# Reading a minibinder's interface with a cupin, mutant by mutant

The surface this binder covers is a patchwork of strands and loops, with hydrophobic side chains and an aromatic ring lying among polar and charged groups. It belongs to a cupin type-2 domain-containing protein from Symbiobacterium thermophilum. Our 92-residue minibinder meets it mainly through two helices.

Target sequence: MQVQLIRSPKPTADGVSVEMIHSCQDMRVLLIQLSPGGEVPLATSSSSVSLQVVSGRCELVAGCEWVAAAAGTIWFYPPGEPFGVRATGEPATVLATYAPRP

Starting binder: NDPNRVIVRLGGQLVEVTRQNVIDLIKLYAKLIRKFIQAKRRGDRRRARRAREMLRQVERVLLSIFRQARRNARFQRLRRIFLRLLRFFQQQ

The two are predicted to dock like this:
Amino acid sequence: MQVQLIRSPKPTADGVSVEMIHSCQDMRVLLIQLSPGGEVPLATSSSSVSLQVVSGRCELVAGCEWVAAAAGTIWFYPPGEPFGVRATGEPATVLATYAPRP
Amino acid sequence: NDPNRVIVRLGGQLVEVTRQNVIDLIKLYAKLIRKFIQAKRRGDRRRARRAREMLRQVERVLLSIFRQARRNARFQRLRRIFLRLLRFFQQQ
Repeated sequence: MQVQLIRSPKPTADGVSVEMIHSCQDMRVLLIQLSPGGEVPLATSSSSVSLQVVSGRCELVAGCEWVAAAAGTIWFYPPGEPFGVRATGEPATVLATYAPRP
Repeated sequence: NDPNRVIVRLGGQLVEVTRQNVIDLIKLYAKLIRKFIQAKRRGDRRRARRAREMLRQVERVLLSIFRQARRNARFQRLRRIFLRLLRFFQQQ
């Protein structure tokens, strides 16, 4: 069992910080911190992916559209389905989980 | 070790990209072209604009991957397929 404390790291010059906070055969977890205007490029995975908005507001990809999402939401993407995250007017923290490890 | 994987820099982060990831993005690009054409045919400006926005985002990601994977023949073959779709979209 491992325990990780989610901290609020300072944003980088690109407006995005990505930290791998856990990785094992069965899963990988990334902590994504976004400044306003920050964006994680569109991606796909052979794994199932969840994106959980931990704080703030952002947009997530739903099929072919960017859709607003706020803290307290979690989105699930089956293998091959595109996903992405971007912050617009405020910072956001998003937890990305892959199952299994990609 | 795996020739179907490359490490590239996207959005300031190092990302491992597989051949399958690229194939999935190319499929998304093709689907978005269809949605763009359908929206234009219906006069649906909002949907056409949203499709075009995402087409440009996918294009940026794929071109960046292919530029960084210039020495990987498996990725460069996928680039040829994508470029045919890109040219088709540019004519629309």

Every structure and outcome here is a computational prediction, with nothing measured. Mutations are always in the binder, and each mutant is built from and compared with the running best, initially the starting design.

## 1. Positions 21 and 35

Q: Should Asn21→Gln/Lys35→Leu raise or lower binding?

A: Lower it sharply, the prediction says. In the binder's first helix, Asn21 hydrogen-bonds to target Thr44 and Lys35 rests against target Cys64. The mutant has no reliable pose, and either mutation could be responsible.

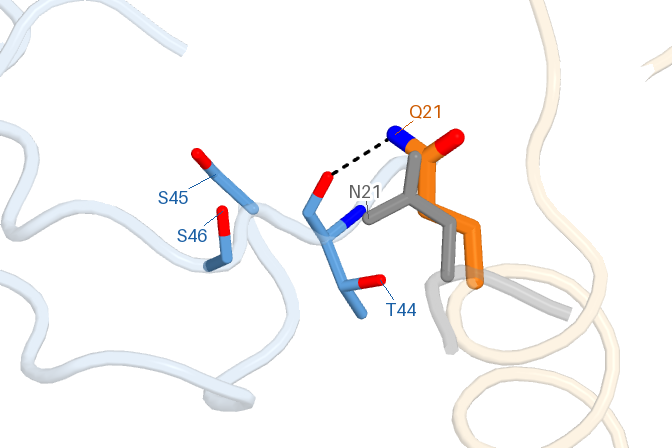
Asn21→Gln near target Thr44, Ser45 and Ser46, with the old side chain gray, the new one orange and target residues blue. Throughout, dashed lines are the polar contacts of just the one model drawn; the text counts only contacts that most of the models share.

## 2. Positions 35 and 57

Q: In short, what is the expected effect of Lys35→Ser/Gln57→Phe?

A: Much weaker predicted binding. Gln57, in the second helix, lies against target Trp66 and hydrogen-bonds to it. Phenylalanine cannot keep that bond, and serine lacks lysine's reach toward target Cys64. The complex becomes too uncertain to separate these effects.

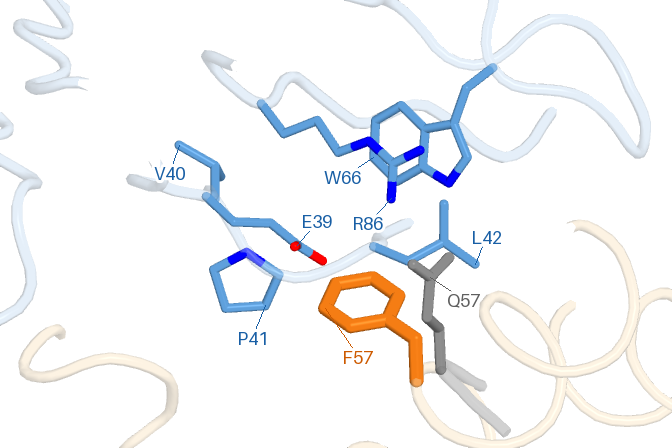
Gln57→Phe with target Glu39, Leu42, Trp66 and Arg86.

## 3. Positions 24 and 57

Q: Does Asp24→Leu/Gln57→Phe compromise binding?

A: Yes, severely, as modelled. Asp24 originally touches target Thr44; the mutant's placement is unresolved. Phe57 is common to this setback and the last, making it a suspect without isolating it.

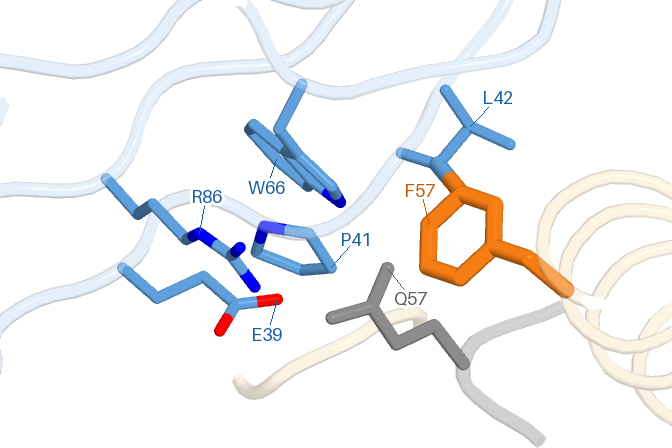
Gln57→Phe beside target Pro41, Leu42, Trp66 and Arg86.

## 4. Position 54

Q: What's the verdict on Met54→Tyr?

A: Very unfavourable for predicted binding. Met54, in the second helix, nestles among target Val61, Cys64, Glu65 and Trp66. No convincing pose emerges with tyrosine, whose rigid ring may not fit where a flexible chain does.

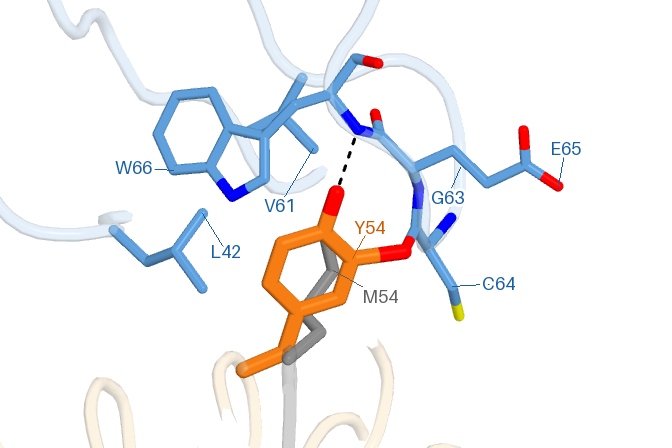
Met54→Tyr among target Val61, Cys64, Glu65 and Trp66.

## 5. Position 31

Q: Is the Lys31→Arg mutant predicted to bind less well than the running best?

A: No, comparable binding is predicted. Lys31, in the first helix, leans on target Cys64, whereas arginine only grazes target Pro82. That Cys64 contact seems dispensable, and lysine stays.

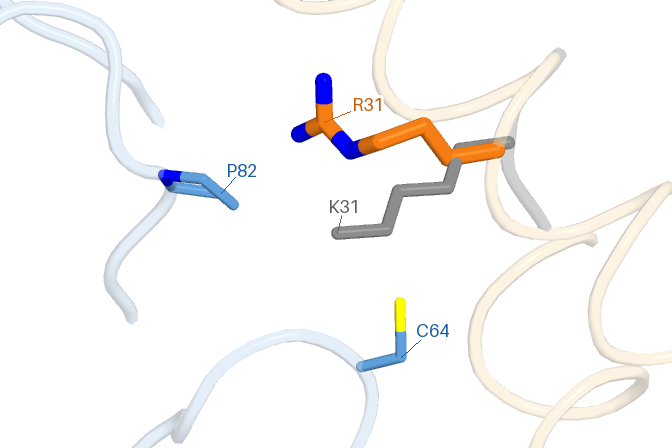
Lys31→Arg with target Cys64 and Pro82.

## 6. Positions 13 and 54

Q: Should Gln13→Thr/Met54→Ile raise or lower binding?

A: It is predicted to lower it greatly. Gln13, on the binder's second strand, touches target Val18, while Met54 sits beside target Trp66. Both replacements branch near the backbone and reach less far. Either might explain why the mutant cannot be placed reliably.

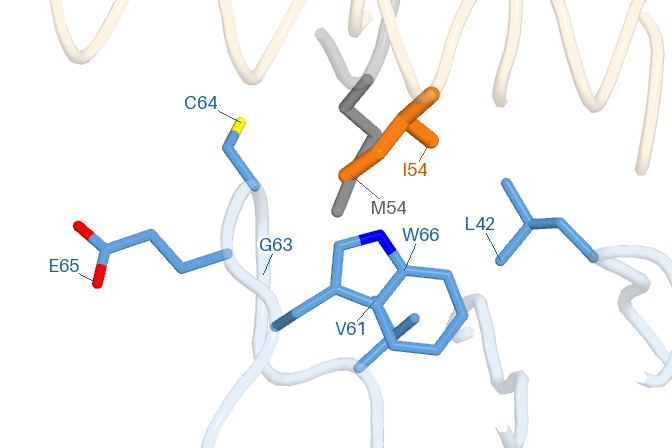
Met54→Ile among target Leu42, Val61, Cys64 and Trp66.

## 7. Position 21

Q: Briefly, what should Asn21→Gln do on its own?

A: It is expected to diminish binding greatly, leaving no dependable pose. Asn21 hydrogen-bonds to target Thr44 through its backbone, and its side chain bonds to that residue's backbone. Glutamine offers the same amide one carbon farther out, so precise geometry probably matters.

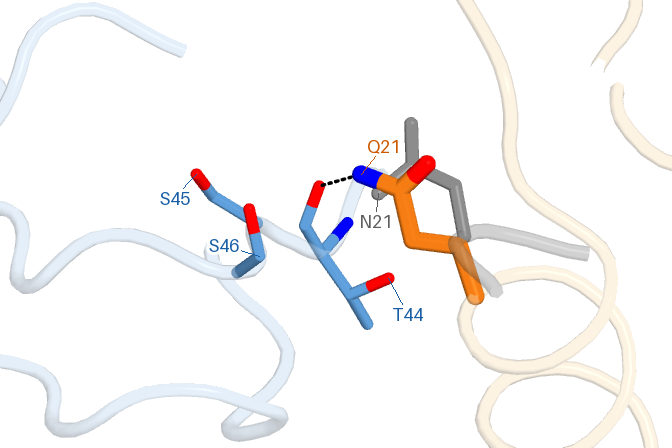
Asn21→Gln beside target Thr44, Ser45 and Ser46.

## 8. Positions 5 and 53

Q: Does Arg5→Lys/Glu53→Lys compromise binding?

A: Yes, heavily, in the prediction. Arg5, on the first strand, has no lasting target contact, but Glu53, in the second helix, forms a salt bridge with target Arg86. Charge reversal plausibly explains the loss of a defined pose, though it is not tested alone.

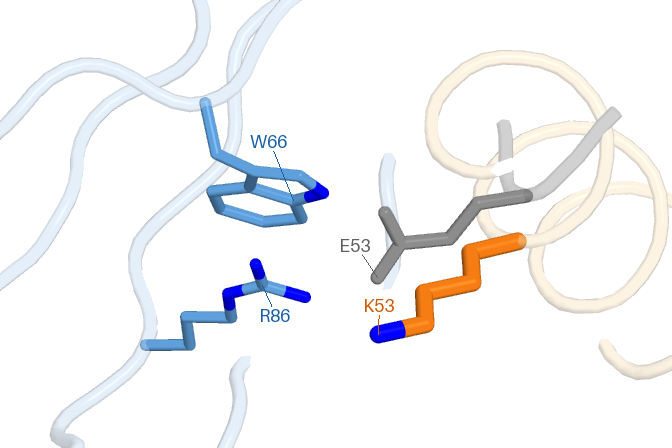
Glu53→Lys with target Trp66 and Arg86.

## 9. Positions 11 and 54

Q: What's the verdict on Gly11→Ala/Met54→Asp?

A: Unfavourable, with far weaker computed binding. Gly11, in a binder loop, brushes target Asp14 and Pro41. Alanine restricts that loop, while aspartate brings charge to methionine's largely hydrophobic site. Either could unsettle the complex, whose arrangement is now unclear.

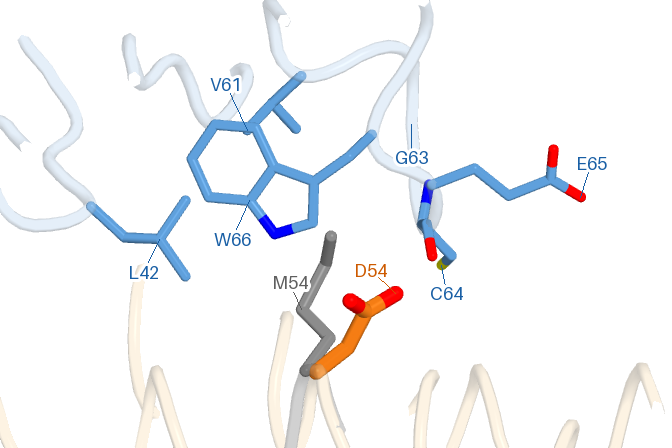
Met54→Asp laid onto the earlier design's pose, near target Val61, Cys64, Glu65 and Trp66.

## 10. Position 54

Q: With Met54→Asp alone, is the mutant expected to bind less well?

A: Yes, predicted binding is far weaker, again without a trustworthy pose. Aspartate probably fails to fill methionine's space, and its negative charge would lie near target Glu65.

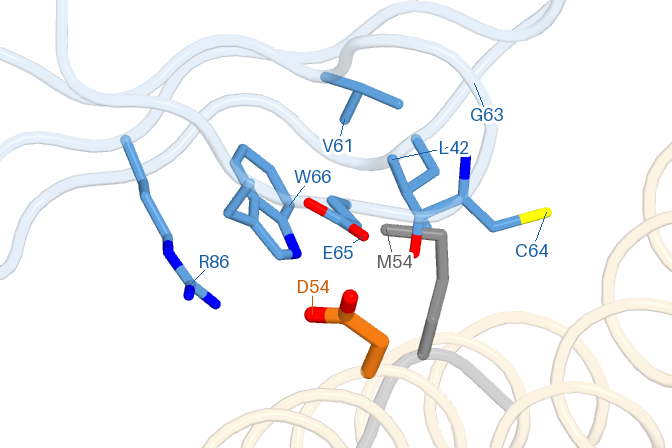
Met54→Asp with target Val61, Cys64, Glu65, Trp66 and Arg86.

## 11. Position 57

Q: Should Gln57→Arg raise or lower binding?

A: Neither; predicted binding stays about level. Arginine still touches target Trp66 but trades the hydrogen bond for a salt bridge with target Glu39. It also approaches the like-charged target Arg86, which loses its bridge to binder Glu53. Binder Met54 gains target Leu42 and loses target Cys64. These changes appear to cancel, and glutamine stays.

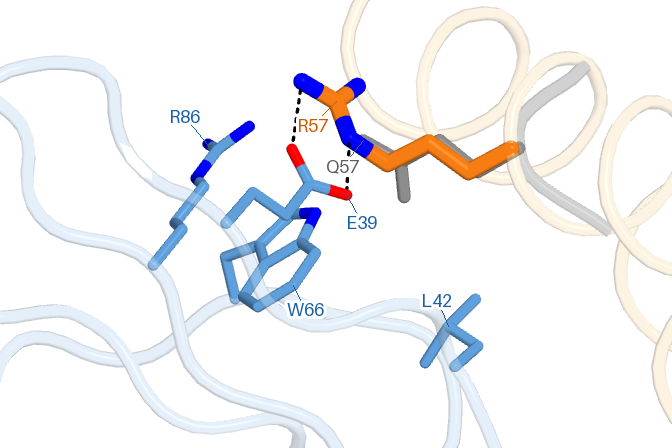
Gln57→Arg with target Glu39, Leu42, Trp66 and Arg86.

## 12. Position 54

Q: What is expected of Met54→Phe?

A: A large predicted loss of binding, with no credible docking. Phenylalanine lacks tyrosine's hydroxyl yet also fares badly, suggesting that the site beside target Val61 and Trp66 needs methionine's shape as well as its hydrophobicity.

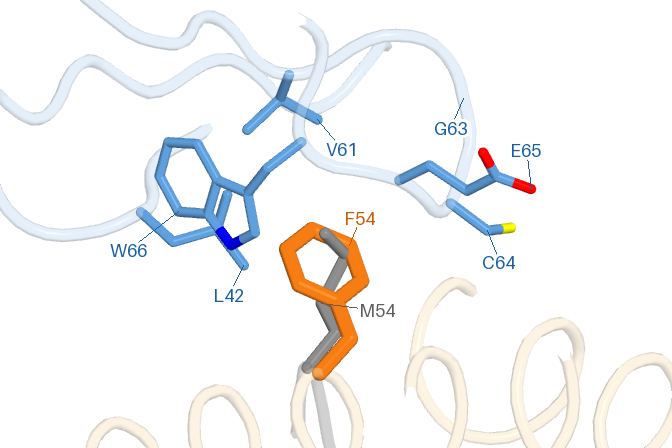
Met54→Phe among target Leu42, Val61, Cys64 and Trp66.

## 13. Position 21

Q: Does Asn21→His compromise binding?

A: Yes, modelled binding falls steeply, and the pose is uncertain. Histidine can hydrogen-bond but, like glutamine, is larger than asparagine and probably cannot reproduce its fit against target Thr44.

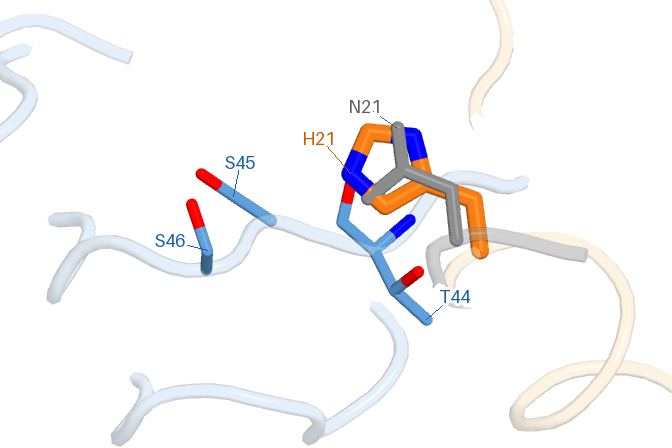
Asn21→His near target Thr44, Ser45 and Ser46.

## 14. Position 61

Q: What's the verdict on Val61→Met?

A: Strongly unfavourable for predicted binding. The binder's Val61, in the second helix, only skims target Pro41 and Leu42, yet methionine leaves no settled pose. Such light contacts don't explain the drop, though crowding is possible.

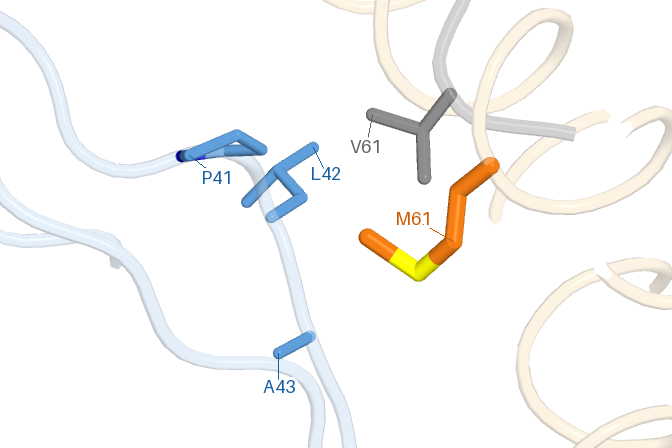
Binder Val61→Met beside target Pro41, Leu42 and Ala43.

## 15. Position 58

Q: Is the Val58→Met mutant predicted to bind less well than the running best?

A: Yes, it is predicted to bind much less well. Val58, one helical turn earlier, just reaches target Leu42. The mutant has no clear placement, so we can only guess that a longer chain lacks room.

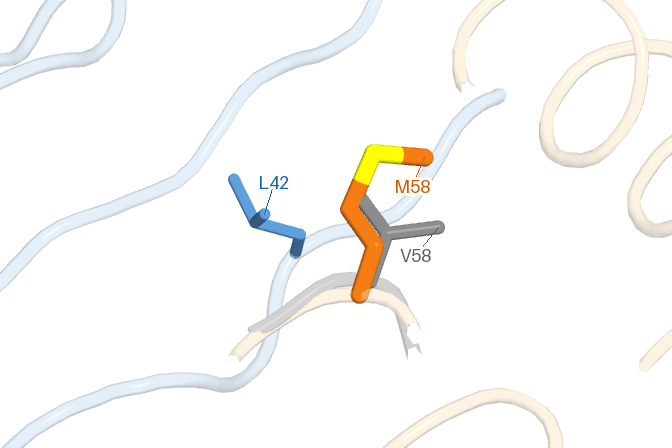
Val58→Met laid onto the earlier design's pose, beside target Leu42.

## 16. Positions 32 and 86

Q: Should Leu32→Ala/Leu86→Arg raise or lower binding?

A: Raise it, the prediction says, and this mutant becomes the running best. Leu32, in the first helix, presses on target Cys64, which alanine merely brushes. Binder position 86, in the third helix, has no persistent target contact before or after.

Elsewhere, binder Asp24 gains target Gly80, Leu28 gains target Cys64, and Met54 gains target Leu42. Target Thr44 loses its packing with binder Leu25 and its hydrogen bond from binder Asn21's backbone. A smaller residue 32 may let the helices resettle, but neither mutation can claim the credit alone.

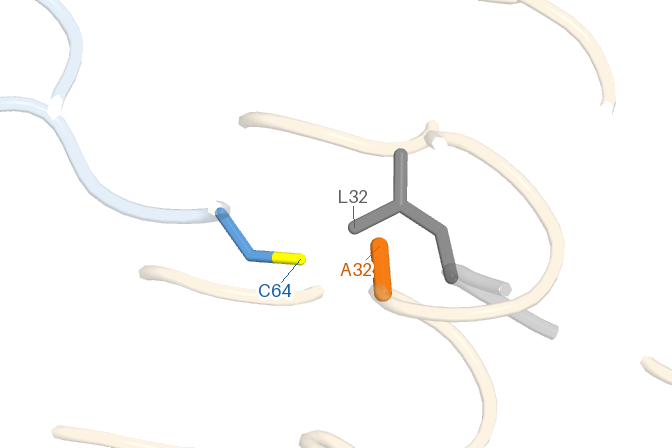
Leu32→Ala beside target Cys64.

## 17. Position 57

Q: Briefly, what is the expected effect of Gln57→Ile?

A: It is expected to diminish binding drastically, with no well-supported pose. Isoleucine can neither hydrogen-bond to target Trp66 nor form a salt bridge as arginine does. Together with the phenylalanine mutants, this suggests the position needs polarity.

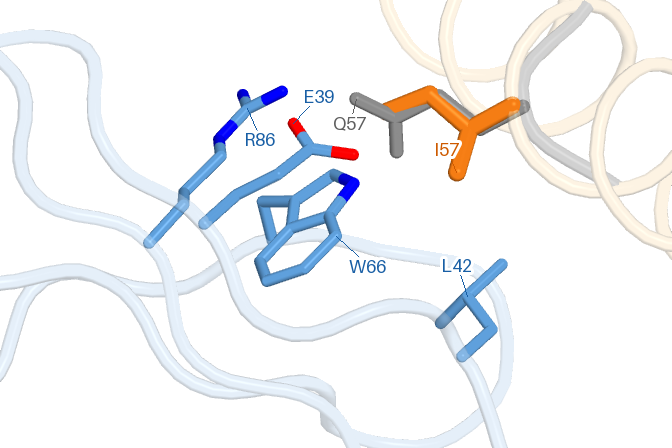
Gln57→Ile laid onto the earlier design's pose, with target Glu39, Leu42, Trp66 and Arg86.

## 18. Position 57

Q: Does Gln57→Asp compromise binding?

A: No, it greatly strengthens predicted binding and joins the running best. Aspartate gives up glutamine's packing on target Trp66 but keeps a hydrogen bond to it and adds a salt bridge with target Arg86. Binder Val58 also settles against target Leu42. One carboxylate satisfying both polar partners probably explains the gain.

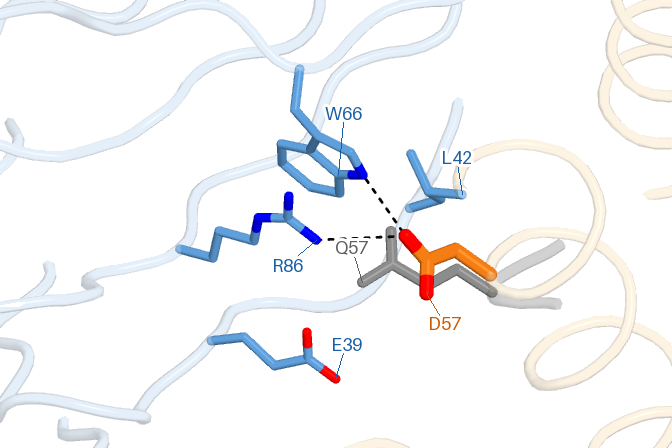
Gln57→Asp with target Glu39, Leu42, Trp66 and Arg86.

## 19. Position 28

Q: What's the verdict on Leu28→Phe?

A: Favourable: predicted binding improves, and the mutation is kept. Like leucine, phenylalanine at this first-helix position contacts target Cys64 and Pro82, and its broad ring may cover them better. Nearby, binder Leu25 leaves target Leu42 for target Thr44 and Pro82.

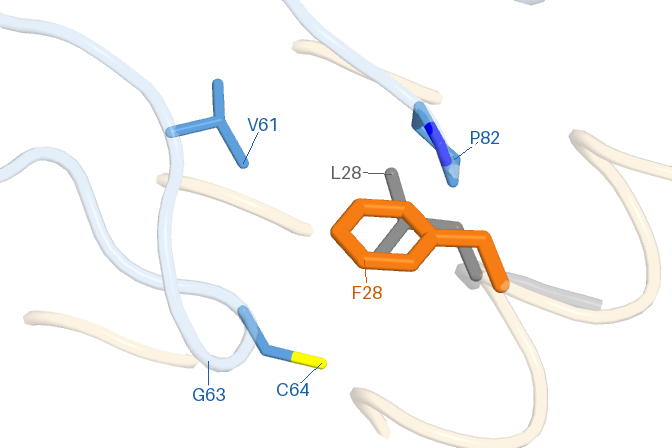
Leu28→Phe with target Val61, Gly63, Cys64 and Pro82.

## What this target wants

The best design overall carries Leu28→Phe/Leu32→Ala/Gln57→Asp/Leu86→Arg. Its interface is confidently modelled, and it is predicted to bind far better than the start.

Final binder: NDPNRVIVRLGGQLVEVTRQNVIDLIKFYAKAIRKFIQAKRRGDRRRARRAREMLRDVERVLLSIFRQARRNARFQRLRRIFLRLRRFFQQQ

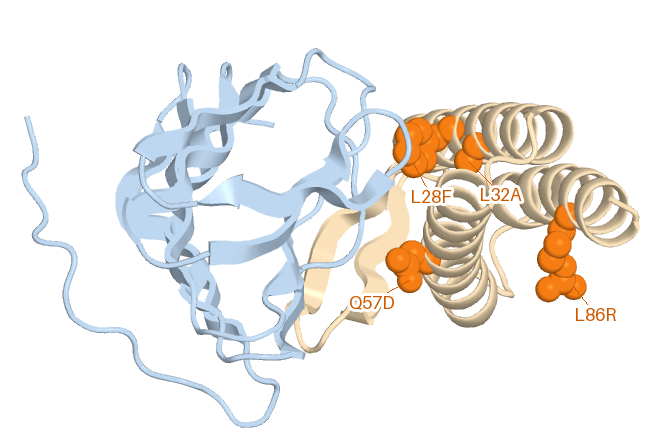
The whole final complex, target pale blue and binder pale orange, with side chains that differ from the start as orange spheres.

On the binder's second helix, the predictions favor a flexible, hydrophobic Met54 among target Leu42, Val61, Cys64, Glu65 and Trp66. They also favor matched charges around it: binder Asp57 bonds to target Trp66 and joins binder Glu53 at target Arg86, while binder Arg50 and Arg60 pair with target Glu65 and Glu39, respectively.

On the first helix, they favor a compact, polar Asn21 at target Thr44 and an aromatic Phe28 over target Cys64 and Pro82. Binder position 31 accepts lysine or arginine, and Ala32 is supported only together with binder Arg86.

The binder changes to avoid are rings or aspartate at 54, larger residues at 21, hydrophobic side chains at 57, methionine in place of the valines at 58 and 61, and probably a positive charge at 53.